The starting design was a 66-residue minibinder that laid two of its helices and its N-terminal loop against the target, a response regulator. The structures and binding changes described here all came from computation, with nothing measured.

Target: MARILLIEDSPTEAAVMVQLLERNGHQVTTAANAEDGIASCKRDKPDLVLMDIILPGMNGFQATRALTRDADTSHIPVLIISTKGQETDRVWGMRQGARDYIVKPPRESELVARIDALLGR

Starting design: QKERKEFSKRSNKMFIEVLDEIFDLMTDEEIDEFSREINKLRKDGTEEEFIEALRKWYEGIKRRHQ

Backbone model:
Amino acid sequence: MARILLIEDSPTEAAVMVQLLERNGHQVTTAANAEDGIASCKRDKPDLVLMDIILPGMNGFQATRALTRDADTSHIPVLIISTKGQETDRVWGMRQGARDYIVKPPRESELVARIDALLGR
Amino acid sequence: QKERKEFSKRSNKMFIEVLDEIFDLMTDEEIDEFSREINKLRKDGTEEEFIEALRKWYEGIKRRHQ
Repeated sequence: MARILLIEDSPTEAAVMVQLLERNGHQVTTAANAEDGIASCKRDKPDLVLMDIILPGMNGFQATRALTRDADTSHIPVLIISTKGQETDRVWGMRQGARDYIVKPPRESELVARIDALLGR
Repeated sequence: QKERKEFSKRSNKMFIEVLDEIFDLMTDEEIDEFSREINKLRKDGTEEEFIEALRKWYEGIKRRHQ
């Protein structure tokens, strides 16, 4: 069981991801934009952040950097989720401090495995 | 219809090489500006515009911070 913060602006995509994560034993909180996600991360200190790149306003790369540069949240792994598996997006995201990167839509088993790896399980 | 353009392996390799050279030199403000410009070009620009932007950023950052 891990406490996961999902930052995703699409209610439909968020609901699908929440259901997937909850049936795998995780507790999920959502934020619909980066600013709310950063505030939630600082307040609740989740075990992991799932970060969509395409967000209104501040994008997921910027949000990742904000979390990884802040001493209050820098210990929390960020897993980036992107609609395309472009190498440049992965490289840029890793430069912002993300711990890993997965392409949407994720296979359930792949997502679970990557989350377990980030949590040391 | 299209979220992000898929550019050639060569231009993506150039992106990575440029980033290796300038990322640690850039200020937070420059990183934000770079990110916004690159994302706009991948969405709305041509591959030629993308390559030219990479060249301009490389030269500009090297000049500004060397």

The interface centered on the target's Trp92, surrounded by Phe15, Leu19 and Phe23 from binder helix 1 and Ile31, Phe34 and Ser35 from helix 2. At the rim, binder Asp20 formed a salt bridge with target Arg95, and binder Asp28 paired with target Arg65 and Arg69. The binder's N-terminal loop made backbone hydrogen bonds with target Lys84 and Gln86. Each mutant was compared with the best design so far, the parent sequence.

With D28W, the binder was expected to bind far less tightly. Asp28, on helix 2, had offered a negative charge to target Arg65 and Arg69. A bulky, neutral indole cannot replace those salt bridges, which probably explains why the mutant had no reliable placement.

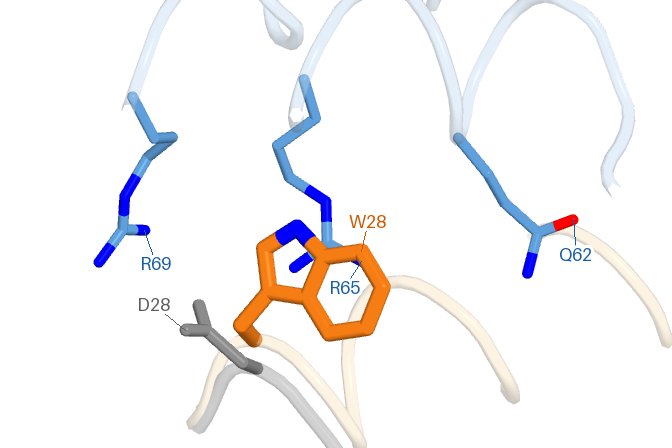
D28W overlaid on the parent's pose, with the old side chain gray, the new one orange, and target Gln62, Arg65 and Arg69 blue. In every panel, a dashed line is a polar contact in that particular model; a bond that most other predictions lack is treated as absent in the text.

According to the prediction, L19R made the binder much worse at holding the target. Leu19 had rested against target Trp92 from helix 1, and no convincing complex emerged with arginine there. Burying a charge among hydrophobic side chains was the likely cost.

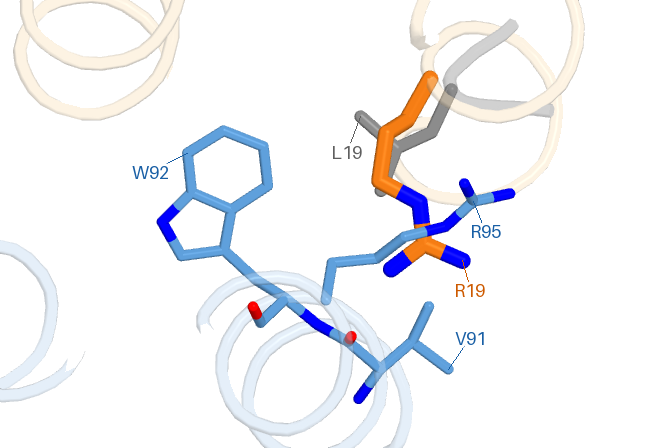
L19R overlaid on the parent's pose, near target Val91, Trp92 and Arg95.

The computed outcome of D44N was a large gain in binding. Neither side chain steadily touched the target from this helix 2 position, so direct contacts did not explain it. The binder shifted, however: its Glu6 met target Gly85, its Phe15 reached target Val91, and its Asn12 moved from target Thr88 to Glu87. Binder Arg4 and Lys5 lost their bonds to target Asp89 and Gln86. D44N joined the parent sequence.

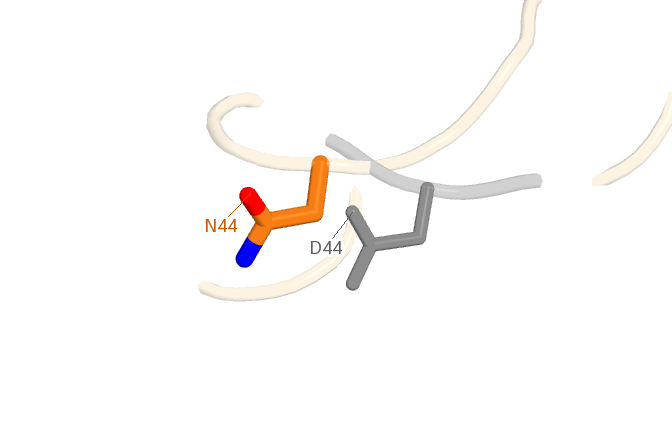
D44N, with no target residue close enough to draw.

M26V+F50I modified the binder next, and its predicted affinity fell sharply. Met26, in a loop, had only grazed target Trp92, while Phe50 on helix 3 had leaned on target Thr88. The mutant could not be placed with confidence. Smaller, branched side chains may have disturbed the interface or the binder's own core.

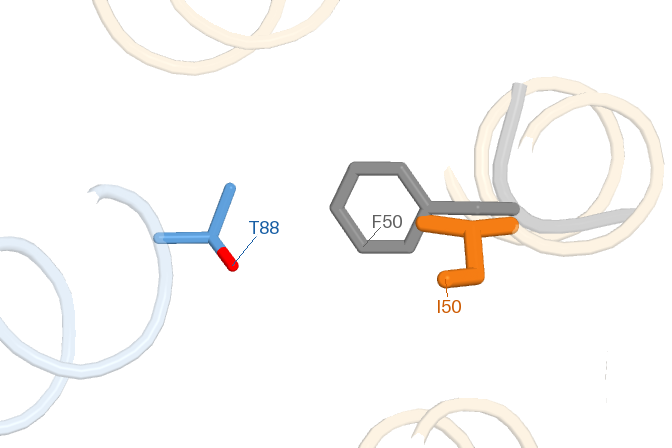
F50I overlaid on the parent's pose, beside target Thr88.

With R42Y, binding was expected to be far weaker. Arg42 on helix 2 had formed a salt bridge with target Asp89, whereas uncharged tyrosine merely brushed target Thr88. The binder shifted and gave up the packing gained with D44N. Its Arg4 paired with Asp89 again, apparently without making up the difference.

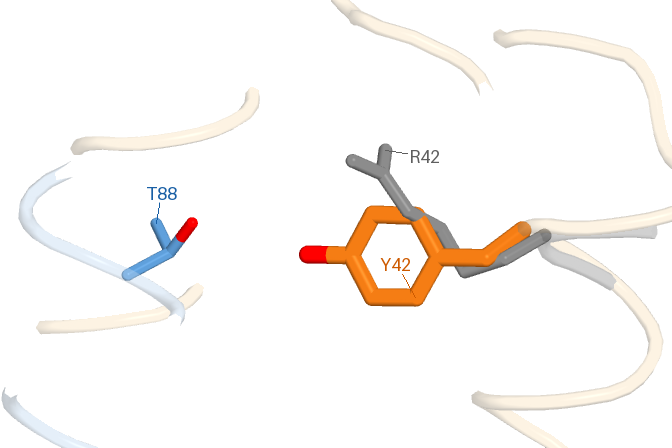
R42Y near target Thr88, with the parent overlaid on the new pose.

The prediction for D28Q+S35H+I38W was a much poorer hold on the target, with no dependable binding position. On helix 2, Asp28 had paired with target Arg65 and Arg69, Ser35 had hydrogen bonded to target Trp92, and Ile38 had touched target Phe61 and Trp92. Lost charge and added bulk were both plausible causes.

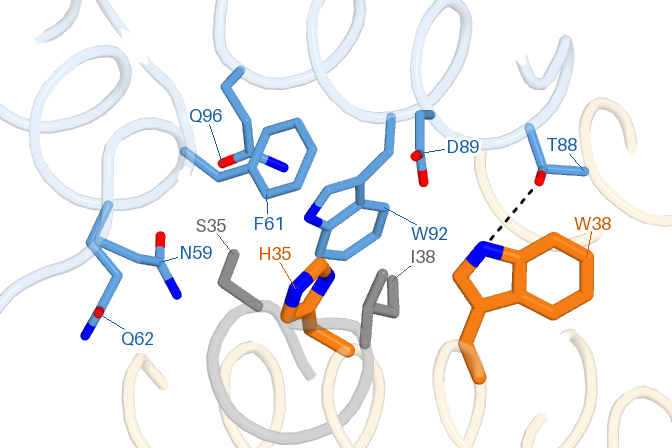
S35H and I38W near target Phe61, Gln62 and Trp92.

The modelled outcome of M26R+F34H+R36K was a large loss of binding. Binder Met26 and Arg36 had made only glancing contacts, but Phe34 had pressed against target Trp92. The mutant found no credible pose, perhaps because two hydrophobic neighbors of that tryptophan became polar at once.

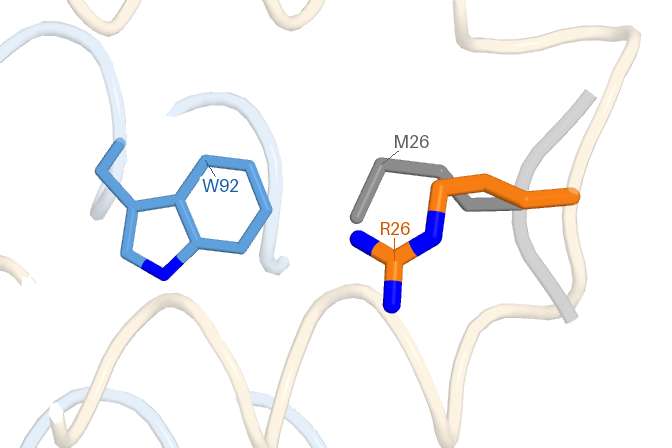
M26R overlaid on the parent's pose, beside target Trp92.

When the binder took on L19I+F34L+R36D, its predicted affinity rose. Ile19 kept the packing against target Trp92 and Arg95, and Leu34 stayed on Trp92. On helix 2, Asp36 hydrogen bonded to target Gln62, which arginine had scarcely reached, and binder Asp32 and Ser35 also engaged that glutamine. A better polar fit beside an intact hydrophobic patch may have helped, though no mutation could be credited alone. All three entered the parent sequence.

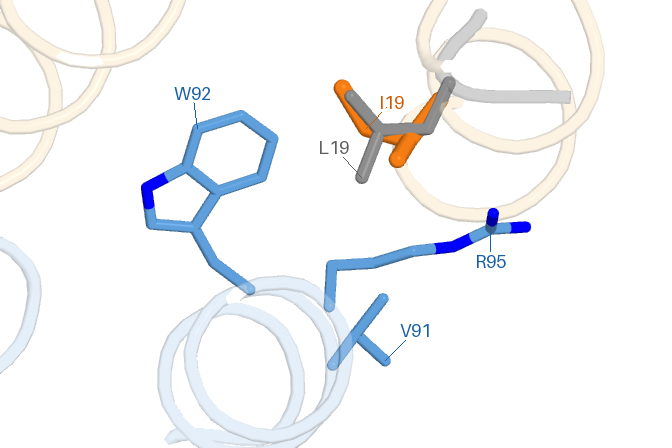
L19I beside target Val91, Trp92 and Arg95.

With D36E, the binder was expected to bind about as tightly as before. The longer side chain lost the hydrogen bond to target Gln62 and only skimmed that residue, while binder Arg42 gained a bond to target Thr83. The lost bond seemed dispensable or replaceable. The parent sequence kept Asp36.

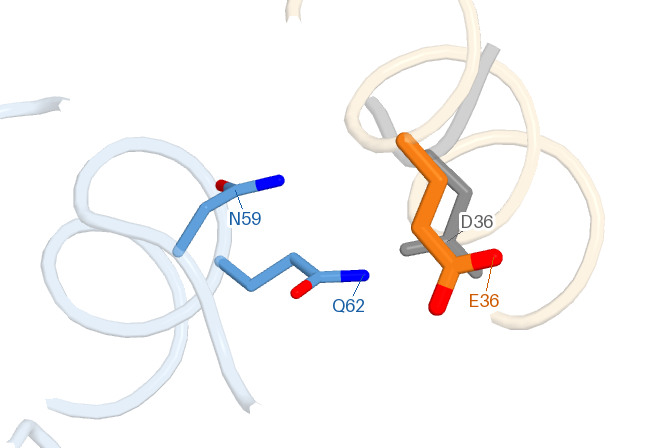
D36E beside target Asn59 and Gln62.

According to the prediction, R4M+I19V+S35T left the binder far worse at holding the target. Arg4 had rested on target Thr83, and methionine only grazed target Lys84. Val19 kept its partners, and Thr35 still hydrogen bonded to target Trp92. However, binder Asp32 and Thr35 lost target Gln62, and binder Ile38 lost target Phe61. Threonine's extra methyl may have nudged helix 2, although the other mutations could share the blame.

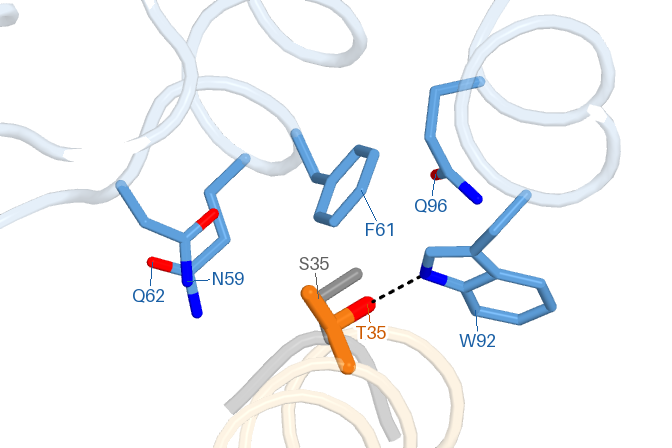
S35T near target Phe61, Gln62 and Trp92.

The predicted result of S35R was a steep loss of binding. Binder Ser35 had nestled among target Phe61, Gln62 and Trp92. With arginine, no trustworthy arrangement was found, suggesting little room here for a long, charged side chain.

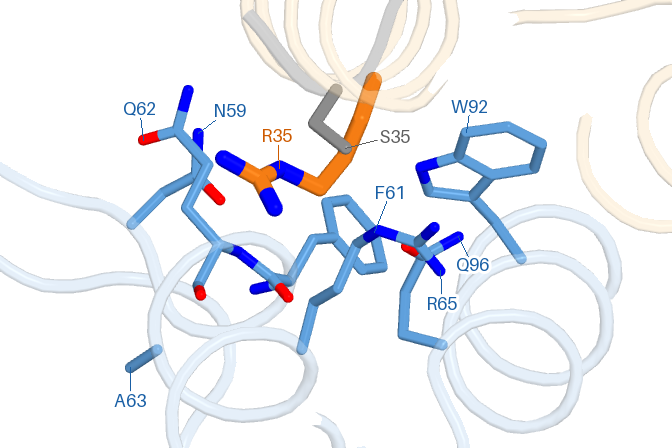
S35R overlaid on the parent's pose, near target Phe61, Gln62, Arg65 and Trp92.

The binder was modified through K5R+D20E+I38T, and its computed affinity fell. In the loop, Arg5 lost the backbone hydrogen bond to target Gln86. Glu20 hardly reached target Arg95, whose salt bridge passed to binder Asp24. Smaller, more polar Thr38 let go of target Phe61 and Trp92. Any of these losses could have mattered.

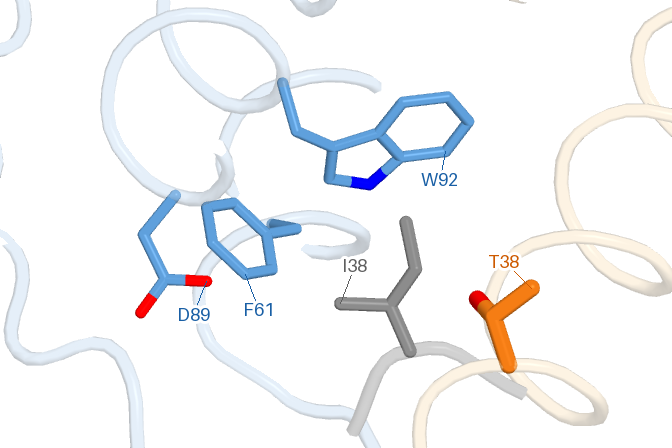
I38T near target Phe61, Asp89 and Trp92.

With F15W+R42H, much looser binding was expected. Binder Phe15 had spanned target Thr88, Val91 and Trp92, but tryptophan kept only Thr88. His42 contacted target Ile54, Lys84 and Asp89, yet lacked arginine's salt bridge and its bond to target Gln86. The new contacts apparently could not offset the lost charge pairing and aromatic packing.

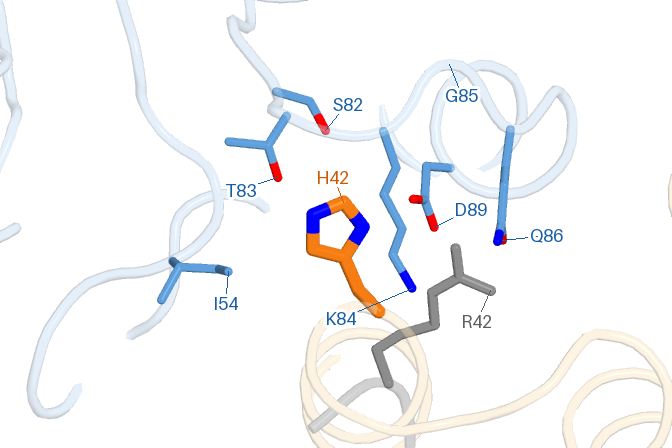
R42H near target Ile54, Lys84, Gln86 and Asp89.

I16V+N39M was predicted to make the binder better at holding the target. Val16 on helix 1 touched target Val91, as isoleucine had. On helix 2, Asn39 had reached only target Asn59, but methionine also lay against target Ile53 and Phe61, a surface suited to its flexible, nonpolar chain. Binder Glu6 gained a salt bridge with target Lys84, and binder Arg42 bonded to the backbone of target Thr83. The added packing may have helped, though neither mutation was tested alone. Both were carried forward.

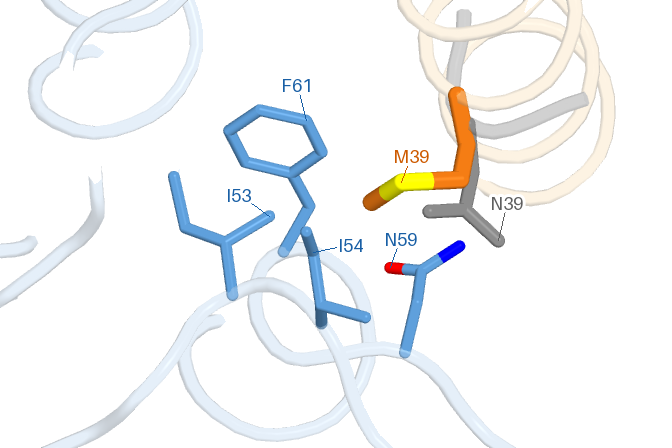
N39M beside target Ile53, Ile54, Asn59 and Phe61.

The computed outcome of F7S was a large loss of binding. Binder Phe7 had lain against target Gln86 and shared a backbone hydrogen bond with it, while serine made no lasting contact. Binder Lys5 and Glu6 also lost their bonds to the target, so the ring probably anchored this stretch of loop.

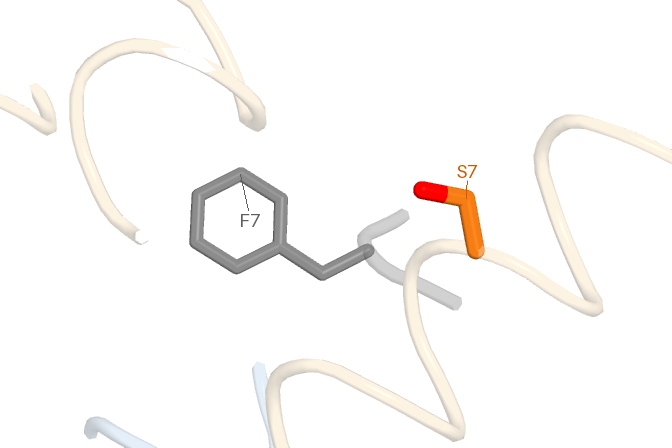
F7S, with the parent overlaid on the new pose and no target residue close enough to draw.

When R4F+F23Y was introduced, modelled affinity fell. Phe4 only brushed target Gln86, like arginine before it. Tyr23 kept its packing and added hydrogen bonds to target Arg65 and the Arg95 backbone. In the binder's loop, though, Glu6 lost target Lys84 and Phe7 lost its backbone bond, which may have outweighed those gains.

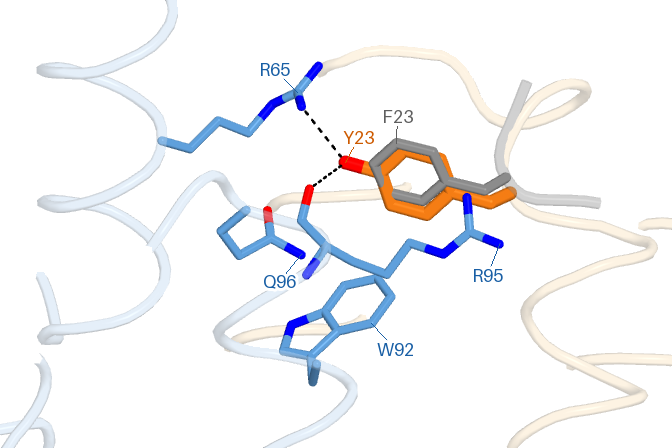
F23Y beside target Arg65, Trp92, Arg95 and Gln96.

With R4F+M14L, the binder was expected to bind less tightly. Phe4 now rested on target Ile54, while position 14 on helix 1 had no regular partner before or after. Binder Glu6 again lost target Lys84, and binder Phe7 stopped packing against target Gln86. Both mutants carrying R4F thus had a disturbed loop, which suggested a cause without isolating it.

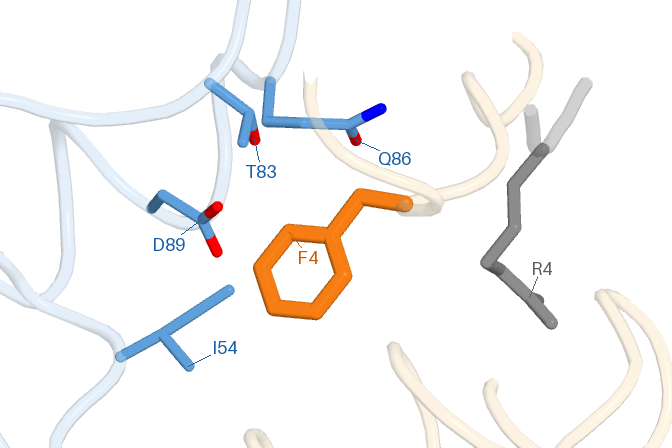
R4F near target Ile54, Thr83, Gln86 and Asp89, with the parent overlaid on the new pose.

According to the prediction, R10E weakened the binder's hold. Neither side chain on helix 1 steadily touched the target, yet binder Glu6 lost target Lys84 and binder Phe7 lost its backbone bond. Reversing the charge may have unsettled the loop indirectly.

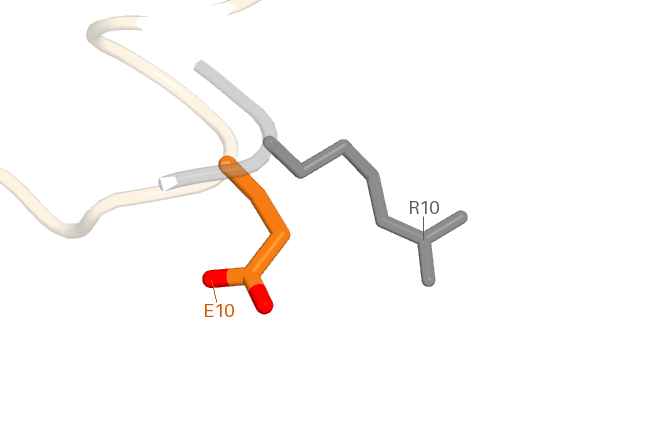
R10E, with no target residue close enough to draw.

The best design overall carried I16V+L19I+F34L+R36D+N39M+D44N. It had a confidently modelled interface and was predicted to bind far better than the start.

Final design: QKERKEFSKRSNKMFVEVIDEIFDLMTDEEIDELSDEIMKLRKNGTEEEFIEALRKWYEGIKRRHQ

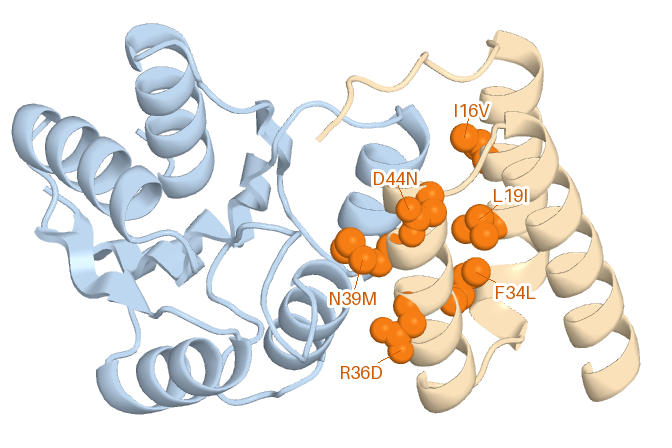
The final complex, with the target pale blue, the binder pale orange and the changed side chains as orange spheres.

For this target, the predictions favored a hydrophobic collar around its Trp92, built from binder Phe15, Ile19, Phe23, Ile31, Leu34 and Ile38, with Met39 extending onto target Ile53 and Phe61. Within that collar, binder position 35 did best as a small, hydrogen-bonding serine. Around the collar, the predictions favored complementary charges: binder Asp28 for target Arg65 and Arg69, Asp20 for target Arg95, and Arg42 for target Asp89. They also favored helix 2 lying close to target Gln62, and binder Glu6 and Phe7 holding the loop on target Lys84 and Gln86. Away from the interface, the binder's neutral Asn44 beat aspartate for unclear reasons. The changes to avoid were charged or polar replacements in the collar, bulk at position 35, loss of the charges at 28 and 42, and loosening the hold of Glu6 and Phe7 in the binder's N-terminal loop.